Student: The target is a DUF3828 domain-containing protein, with this sequence: MRLNAIFLAMCFTVGGLSNALAAQTATELAKAFCQTRVEDNAAGTRNLLTPSLRDAVAEAENRNDAIAKANPDDKPPFGDGIPYQTYPDLAPVCEPGTVTDTDGRTLVEVSYKFPQTPEAGWTDRIAVLSTPEGWLIDDVLYEAPADQTEALTLRMVLESAFDD

The starting design is a nanobody: DVQLVESGGGLVHPGGSLRLSCAASGRSFITYNFGWFRQAPGKDREFVAAIAGIGGRTYYADSVQGRFTISRDNDKNSVYLQMNSLKPEDTAVYYCAARYGLFGLVEAEEYDYWGRGTQVTVSS

Structure prediction before any mutation:
């Protein structure tokens, strides 16, 4: 099922998706995001980001690589990759959930589930934007601990992981 | 690079409370997991509690569940262990440790950074 099926709404991940398959809704974007997470496909996840977030990720990857080269006996801040999700565990199920418009931001829940161990699951939110090229991810809002009032975000982590 | 410094240890009567602190310096610890381990004389180092990085989920050894609470304060780059209802068997040197990634949180050999330890003594 190759390029001839693109106009028949067929989606696939070989070499990345073209802009002709760009997400038409926030939920469609979240479904695509979920697919990249269950497949452990970081390159696929990167293709779903706004240019601004994609640039922030690239900068963090470059800084992480420099630290790894300079300190081969230490784990760098992103030694297990860019944290597109609260926990790095590979969940067999990821599903879109509630779409919320709050304070000029569109948020879509993405729930990670482990059918064999339901207590291990969690829910993140992705902040999404409608652009001329379709819906894109502009941030990830992580699960917040019960005793904290604000969730950390991917942009916060990328910006602060190399401070000090 | 990373330095962890424990404080708050001391002598306390059975049933008492102590709060241990672990101040981290060097890089930001937002993505790091923290663990507390302890070692009594003549025994192996054992897991006490852990708090997972970004999400902040907590894990406890059975022997301390319900009595100890781990927490973190990202603004102060610090991790805490609130220890209530202390017993003589809680007497040990307590160590703060840090690592990246969820798996292996209960296994001391998986941690990359360690503090020097702080003594907790529970005695009449």
């Amino acid at each position: 099922m190759r390029l001839n099926a693109i106009f028949l709404a067929m989606c696939f991940t070989v070499g990345g998706l073209s802009n002709a398959l760009a997400a038409q809704t926030a939920t469609e974007l979240a479904k695509a995001f979920c697919q990249t997470r269950v497949e452990d496909n970081a390159a696929g996840t990167r293709n779903l980001l706004t240019p601004s977030l994609r640039d922030a990720v690239a900068e963090a990857e470059n800084r992480n690589d420099a630290i790894a080269k300079a300190n081969p006996d230490d784990k760098p801040p992103f030694g297990d990759g860019i944290p597109y999700q609260t926990y790095p565990d590979l969940a067999p199920v990821c599903e879109p959930g509630t779409v919320t418009d709050t304070d000029g931001r569109t948020l879509v829940e993405v729930s990670y589930k482990f059918p064999q161990t339901p207590e291990a699951g969690w829910t993140d939110r992705i902040a999404v934007l409608s652009t001329p090229e379709g819906w894109l991810i502009d941030d990830v809002l992580y699960e917040a601990p019960a005793d904290q009032t604000e969730a950390l975000t991917l942009r916060m982590v990328l910006e602060s992981a190399f401070d000090d | 690079d990373v330095q962890l410094v424990e404080s708050g240890g001391g002598l306390v009567h059975p049933g008492g409370s102590l709060r241990l602190s672990c101040a981290a310096s060097g890089r930001s610890f937002i993505t790091y997991n923290f663990g507390w381990f302890r070692q009594a004389p003549g025994k192996d180092r054992e897991f006490v509690a852990a708090i997972a990085g970004i999400g902040g989920r907590t894990y406890y050894a059975d022997s301390v569940q319900g009595r100890f609470t781990i927490s973190r304060d990202n603004d102060k780059n610090s991790v805490y262990l609130q220890m209530n209802s202390l017993k003589p068997e809680d007497t040990a040197v307590y160590y703060c440790a840090a690592r990246y990634g969820l798996f292996g949180l209960v296994e001391a050999e998986e941690y990359d950074y360690w503090g020097r330890g702080t003594q907790v003594t529970v005695s009449s």

How does it sit on the target?

Tutor: All three binding loops take part. Numbering each chain sequentially, without an antibody scheme, CDR1's Ser28 and Ile30 lie against target Ala161 and Leu152. In CDR2, Ile54 nestles among target Pro83, Thr86 and Tyr142, while Arg57 meets target Tyr87 and Glu143. CDR3 reaches target Pro88 and Lys75. These structures, like every gain, loss or tie we discuss, are computed estimates, not measurements.

Student: In CDR3, Tyr100 grazes the target loop from Lys75 to Asp80, Leu102 rests on target Tyr87 and Pro88, and Phe103 brushes target Asp89. Gain, loss or no change from Y100Q+L102R+F103Y?

Tutor: A predicted gain, so this variant becomes the template, the design we build on and compare against. The pose shifts. Gln100 meets target Pro77, Tyr103 covers target Asp80 and Pro88, and Arg102 hydrogen-bonds to the target backbone at Gln85 and Thr86. Leucine's side chain cannot make those bonds, which may matter, though the three swaps share the credit.

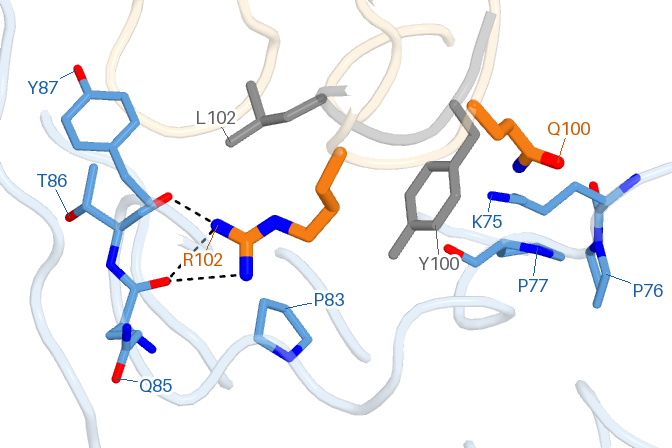
L102R and Y100Q near target Pro77, Gln85 and Thr86, with the old binder laid onto the new pose, old side chains gray, new ones orange and target residues blue. The close-ups each come from a single predicted structure, whose polar contacts are dashed; only those that persist from model to model count as bonds in the text.

Student: Ile30 touches target Leu152 and Ser160, and CDR3's Gly101 skims target Lys75 and Asp80. Is I30L+G101N worse at binding than the template?

Tutor: No, they're predicted to be comparable, and the template stays. Leu30 keeps only target Leu152, while Asn101 contacts target Lys75 and bonds to the backbone of target Pro76. Small gains and losses may cancel.

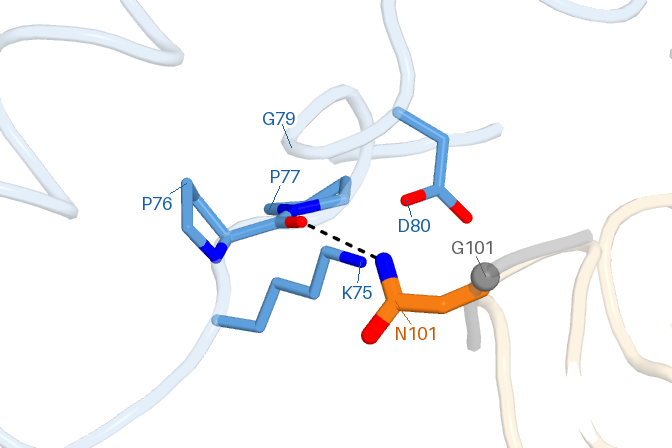
G101N beside target Lys75, Pro76 and Asp80.

Student: Gln100 leans on target Pro77, and Arg102 engages target Asp80 and Gln85 through Pro88. Could Q100Y+R102K give a tighter hold?

Tutor: No, the modelled hold is looser. In a shifted pose, Tyr100 spreads along the target's Lys75 loop, but Lys102 retains only target Pro88. Lysine probably cannot reproduce the hydrogen bonds of arginine's broad guanidinium group, although neither swap is tested alone.

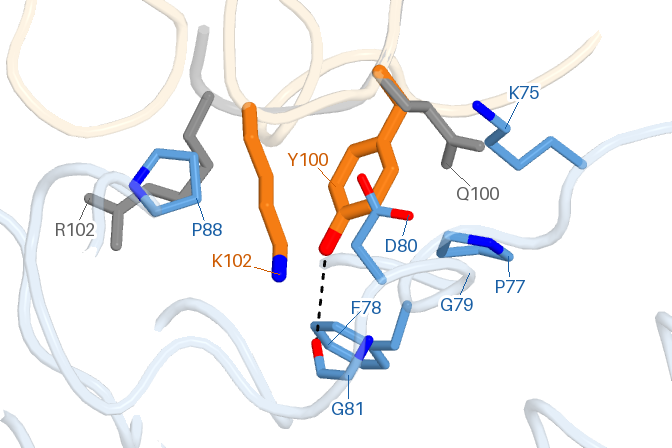
R102K and Q100Y near target Lys75, Asp80 and Pro88, with the old binder laid onto the new pose.

Student: Arg57 now lies on target Tyr87, forms a salt bridge with target Asp89 and bonds to the backbone of target Ala120. Tyr103 covers target Asp80 and Pro88. What does R57W+Y103H do to binding?

Tutor: It greatly weakens predicted binding. No reliable pose emerges, so the new contacts are unknown. Tryptophan cannot supply the salt bridge, which may be part of the cost.

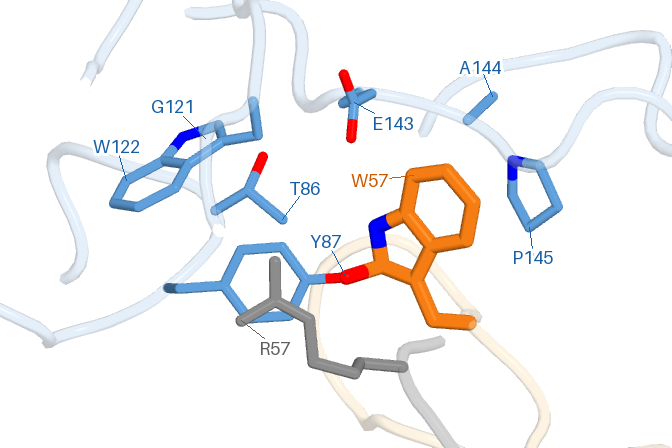
R57W with target Tyr87, Trp122 and Glu143.

Student: In CDR2, the backbone of Gly55 hydrogen-bonds to target Tyr87. Any binding penalty from G55A?

Tutor: Yes, a large predicted penalty. The pose moves, that bond disappears, and Ala55 touches target Glu143. Since one methyl group does this, the loop probably needs glycine's small size or backbone freedom.

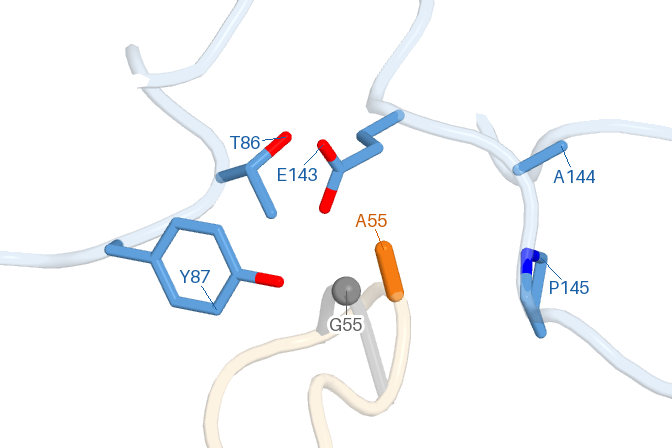
G55A near target Tyr87 and Glu143.

Student: Next to Gly55 and its bond to target Tyr87, binder Gly56 lightly touches target Tyr87 and Pro145. Does G55F+G56N lose or gain affinity?

Tutor: It loses a great deal of predicted affinity, and the binder cannot be placed with confidence. That fits a need for glycine at 55, though Asn56 may contribute.

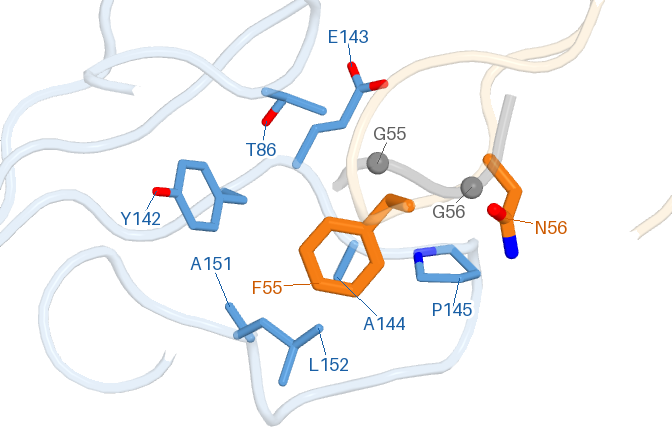
G55F and G56N near target Tyr142, Glu143 and Pro145.

Student: Ser28 contacts target Asp163; Ile54 sits among target Pro83, Thr86, Tyr142 and Val157; and Gly56 grazes target Tyr87 and Pro145. Gain, loss or no change from S28H+I54F+G56F?

Tutor: A large computed loss, with no trustworthy pose. Two new aromatic rings may crowd CDR2 where it approaches the target closely.

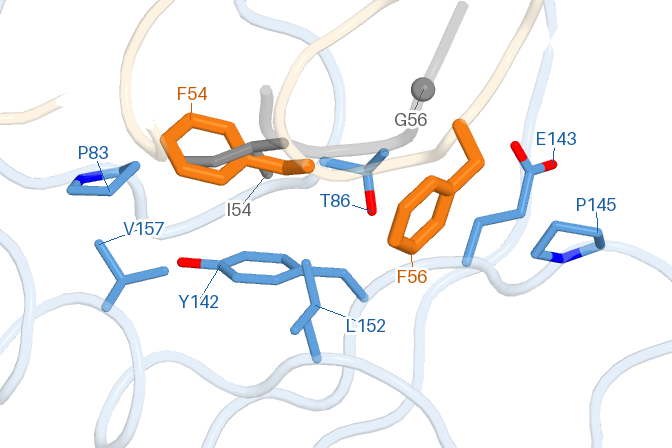
I54F and G56F among target Pro83, Tyr142 and Pro145.

Student: CDR3's Arg99 sits near target Lys75, another positive charge. Is R99Q worse at binding than the template?

Tutor: No, it's predicted to be better, and becomes the template. Gln99 makes no lasting target contact, so the likely benefit is relief from charge repulsion. A swap can help without adding a contact of its own.

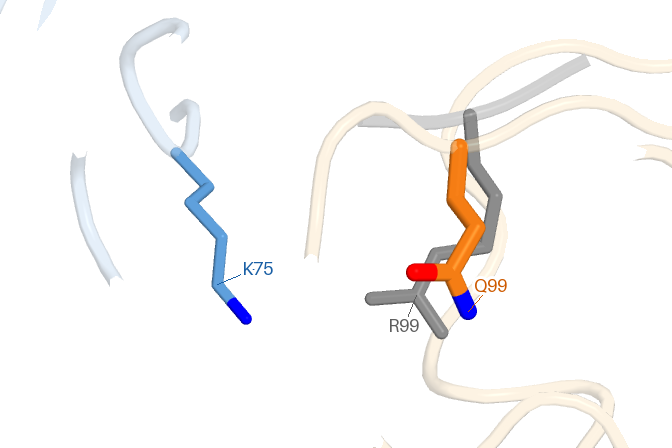
R99Q and target Lys75.

Student: Gln100 rests on target Pro77, while Ala108, also in CDR3, has no steady partner. Could Q100R+A108E tighten the hold?

Tutor: Yes, the predicted hold is tighter, and both swaps join the template. Arg100 keeps target Pro77 and adds a hydrogen bond to the backbone of target Ala161, apparently long enough to span loop and helix. Glu108 has no steady partner either, but an indirect contribution remains possible.

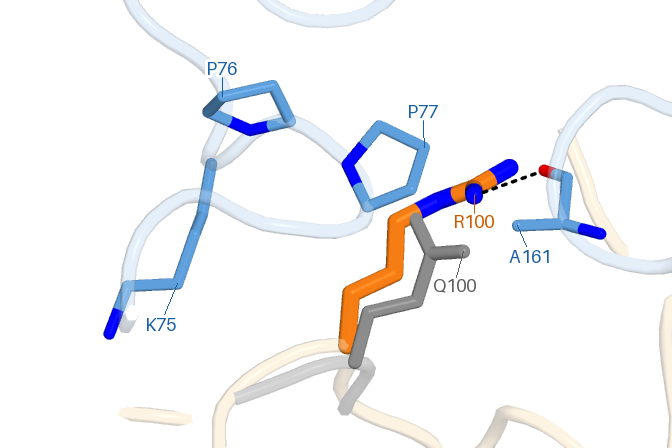
Q100R with target Pro77 and Ala161.

Student: Arg57 holds target Tyr87, Asp89 and Ala120, and Arg100 links target Pro77 and Ala161. What does R57K+R100E do to binding?

Tutor: It sharply weakens modelled binding. Lys57 keeps only target Tyr87, and Glu100 only target Pro77. The lost salt bridge and hydrogen bonds probably matter, and positive charge alone does not preserve Arg57's contacts here.

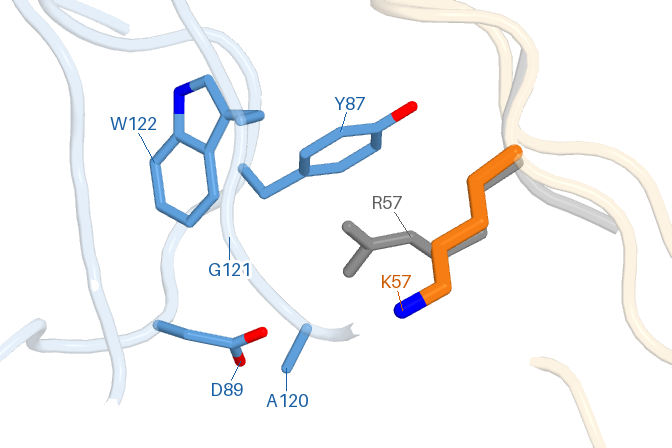
R57K beside target Tyr87, Asp89 and Ala120.

Student: CDR2's Gly53 just reaches target Leu152. Any binding penalty from G53F?

Tutor: None predicted, and no bonus either, so the template stands. Phe53 picks up target Val157 while binder Ile54 loses it, and binder Ile30 leaves target Leu152. It looks like an even trade of hydrophobic contacts.

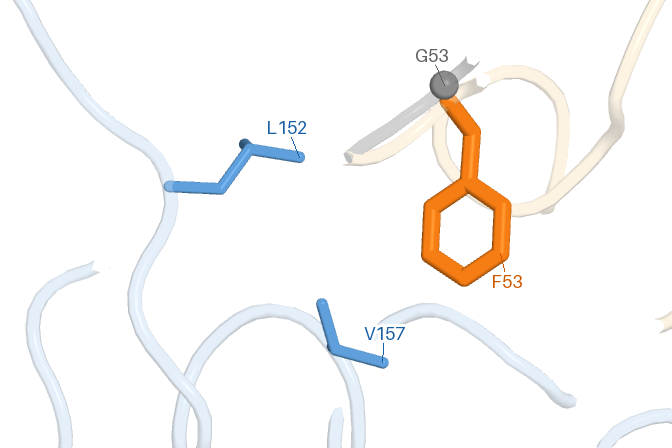
G53F with target Leu152 and Val157.

Student: Ile54 touches target Pro83, Thr86, Tyr142 and Val157; Gly56 brushes target Tyr87; and Arg100 spans target Pro77 and Ala161. Does I54V+G56Y+R100W lose or gain affinity?

Tutor: Predicted affinity falls steeply. The shorter Val54 misses target Pro83 and Val157. Trp100 lies on target Pro76 and Pro77 without the bond to target Ala161, and Tyr56 finds target Pro145 and Gln148. The new aromatic contacts seemingly cannot replace what is lost.

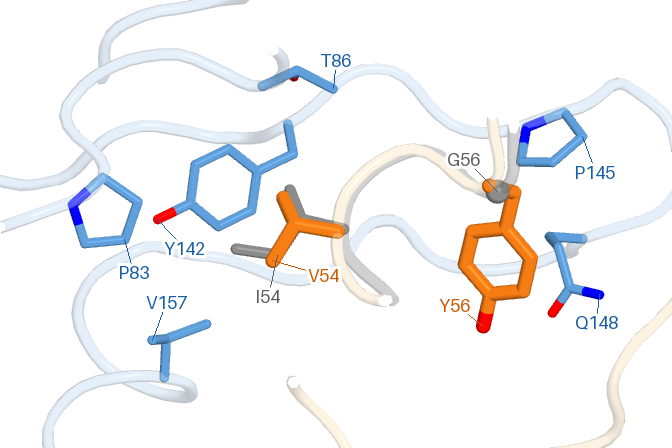
I54V and G56Y near target Thr86, Tyr142, Pro145 and Gln148.

Student: Ser28 meets target Ala161 and Asp163, and Ile30 meets target Leu152 and Ser160. Gain, loss or no change from S28D+I30F?

Tutor: A predicted loss. Phe30 adds target Met156 and Val157, but Asp28 moves to target Ser160, and binder Thr31 loses target Ser160 and Ala161. Aspartate may be unwelcome near the target's acidic tail, or the ring may displace its neighbor.

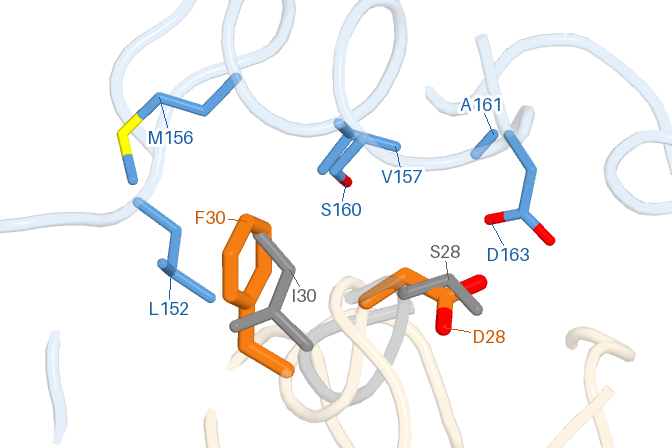
I30F and S28D near target Met156, Ser160 and Asp163.

Student: CDR1's Thr31 rests on target Ser160 and Ala161; Gly55 bonds to target Tyr87; and Arg102 touches target Asp80, Pro83 and Pro88 while bonding to the target backbone at Gln85 and Thr86. Is T31G+G55K+R102Y worse at binding than the template?

Tutor: Yes, far worse in the prediction, with no dependable pose to inspect. Given the cost of G55A, losing that glycine could be enough, so this says little about the other two swaps.

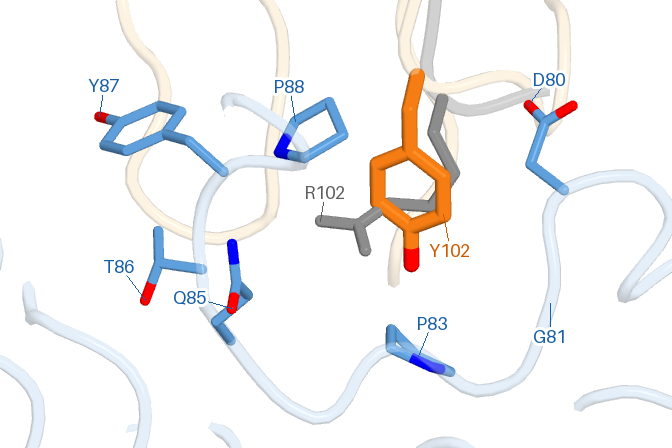
R102Y among target Asp80, Gln85, Thr86 and Pro88.

Student: Gly101 makes only glancing contact with target Lys75 and Asp80. Could G101K give a tighter hold?

Tutor: No, the computed hold is much looser. Lys101 presses against target Lys75, while binder Arg100 loses its bond to target Ala161 and binder Arg57 its salt bridge. Since neutral asparagine is tolerated at 101 alongside I30L, charge repulsion is a plausible cause, perhaps with lysine's length.

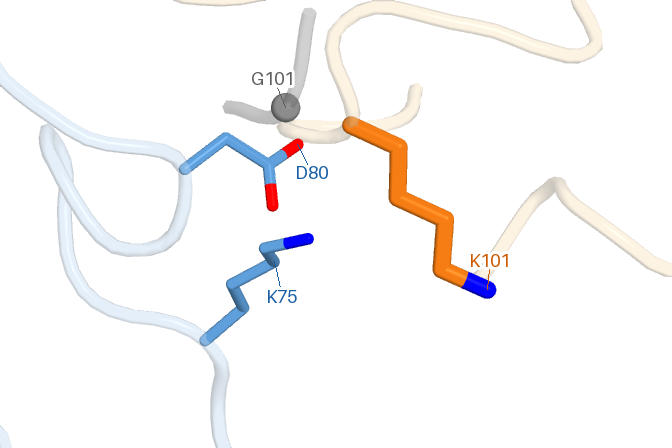
G101K with target Lys75 and Asp80.

Student: Arg100 links target Pro77 and Ala161; Arg102 engages the target loop from Asp80 to Pro88; and CDR3's Glu110 forms a salt bridge with target Lys75. What does R100D+R102N+E110Q do to binding?

Tutor: It weakens predicted binding severely. Asp100 only skims the target, Asn102 keeps target Asp80 and Pro88 but loses the bonds to target Gln85 and Thr86, and Gln110 gives up the salt bridge. Shorter reach and altered charge probably both contribute.

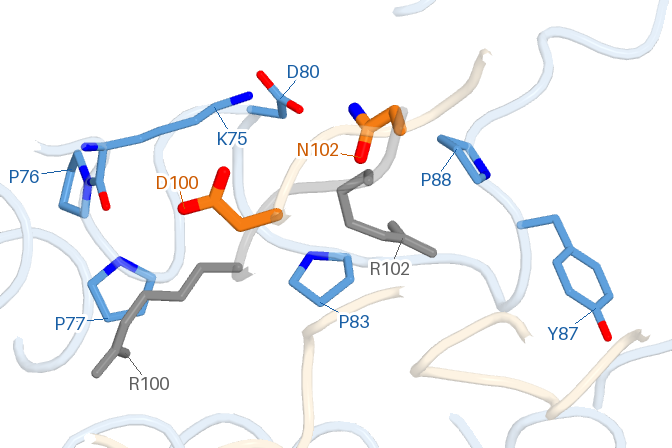
R102N and R100D near target Lys75, Pro77, Asp80 and Pro88.

Student: CDR1's Arg27 lies against target Asp163 and bonds to it through its own backbone, while Arg57 holds target Tyr87, Asp89 and Ala120. Any binding penalty from R27K+R57Q?

Tutor: Yes, a predicted penalty. Lys27 keeps target Asp163 and adds a salt bridge with target Asp164. Gln57 retains only target Tyr87, and binder Gly55 loses its bond there. The CDR2 losses seem to outweigh the new charge pair.

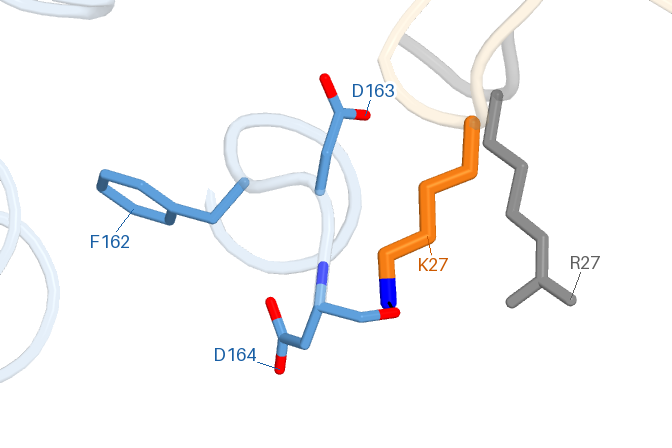
R27K beside target Phe162, Asp163 and Asp164.

Student: Arg57 has those same partners, and CDR3's Asp112 now only brushes target Lys75. Does R57I+D112W lose or gain affinity?

Tutor: It loses much of its predicted affinity, and the pose is too uncertain to read. Isoleucine lacks arginine's charge and side-chain hydrogen bonds, a likely cost, though bulky Trp112 may also interfere.

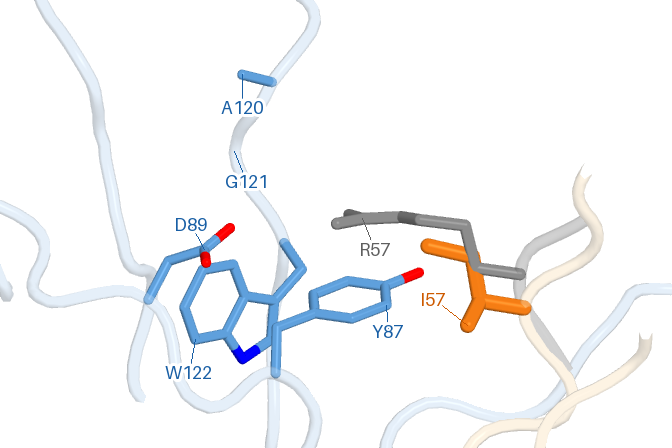
R57I near target Tyr87, Asp89 and Ala120.

Student: Which design comes out best?

Tutor: The template carrying R99Q+Y100R+L102R+F103Y+A108E relative to the start. It is predicted to bind far better than the starting design, with a confidently modelled interface. Its sequence is: DVQLVESGGGLVHPGGSLRLSCAASGRSFITYNFGWFRQAPGKDREFVAAIAGIGGRTYYADSVQGRFTISRDNDKNSVYLQMNSLKPEDTAVYYCAAQRGRYGLVEEEEYDYWGRGTQVTVSS

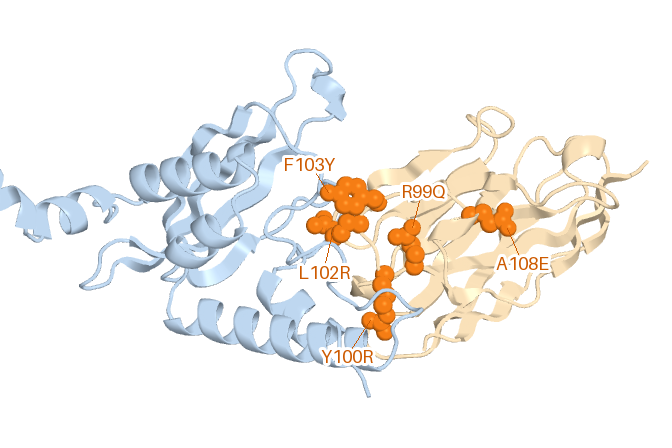
The whole final complex, with the target pale blue, the binder pale orange and the side chains that differ from the start as orange spheres.

Student: So what does this target want from a binder?

Tutor: The predictions favor three binder arginines that hydrogen-bond to the target backbone. Arg57 reaches target Ala120 while lying on target Tyr87 and pairing with target Asp89; Arg100 reaches target Ala161; and Arg102 reaches target Gln85 and Thr86. Every variant replacing one fares worse, even with lysine, though always alongside other swaps.

They also favor glycine at 55, a medium-sized hydrophobic isoleucine at 54, and Tyr103 against target Asp80 and Pro88. Binder Ser28, Ile30 and Thr31 cover the target helix around Ser160 and Ala161. Near target Lys75, the favored side chains are neutral, like binder Gln99, or acidic, like binder Glu110.

The things to avoid are positive charge at 99 or 101, any side chain at 55, and probably bulky rings at 54 or 56. Extra contacts alone do not ensure better predicted binding, especially when they cost these hydrogen bonds.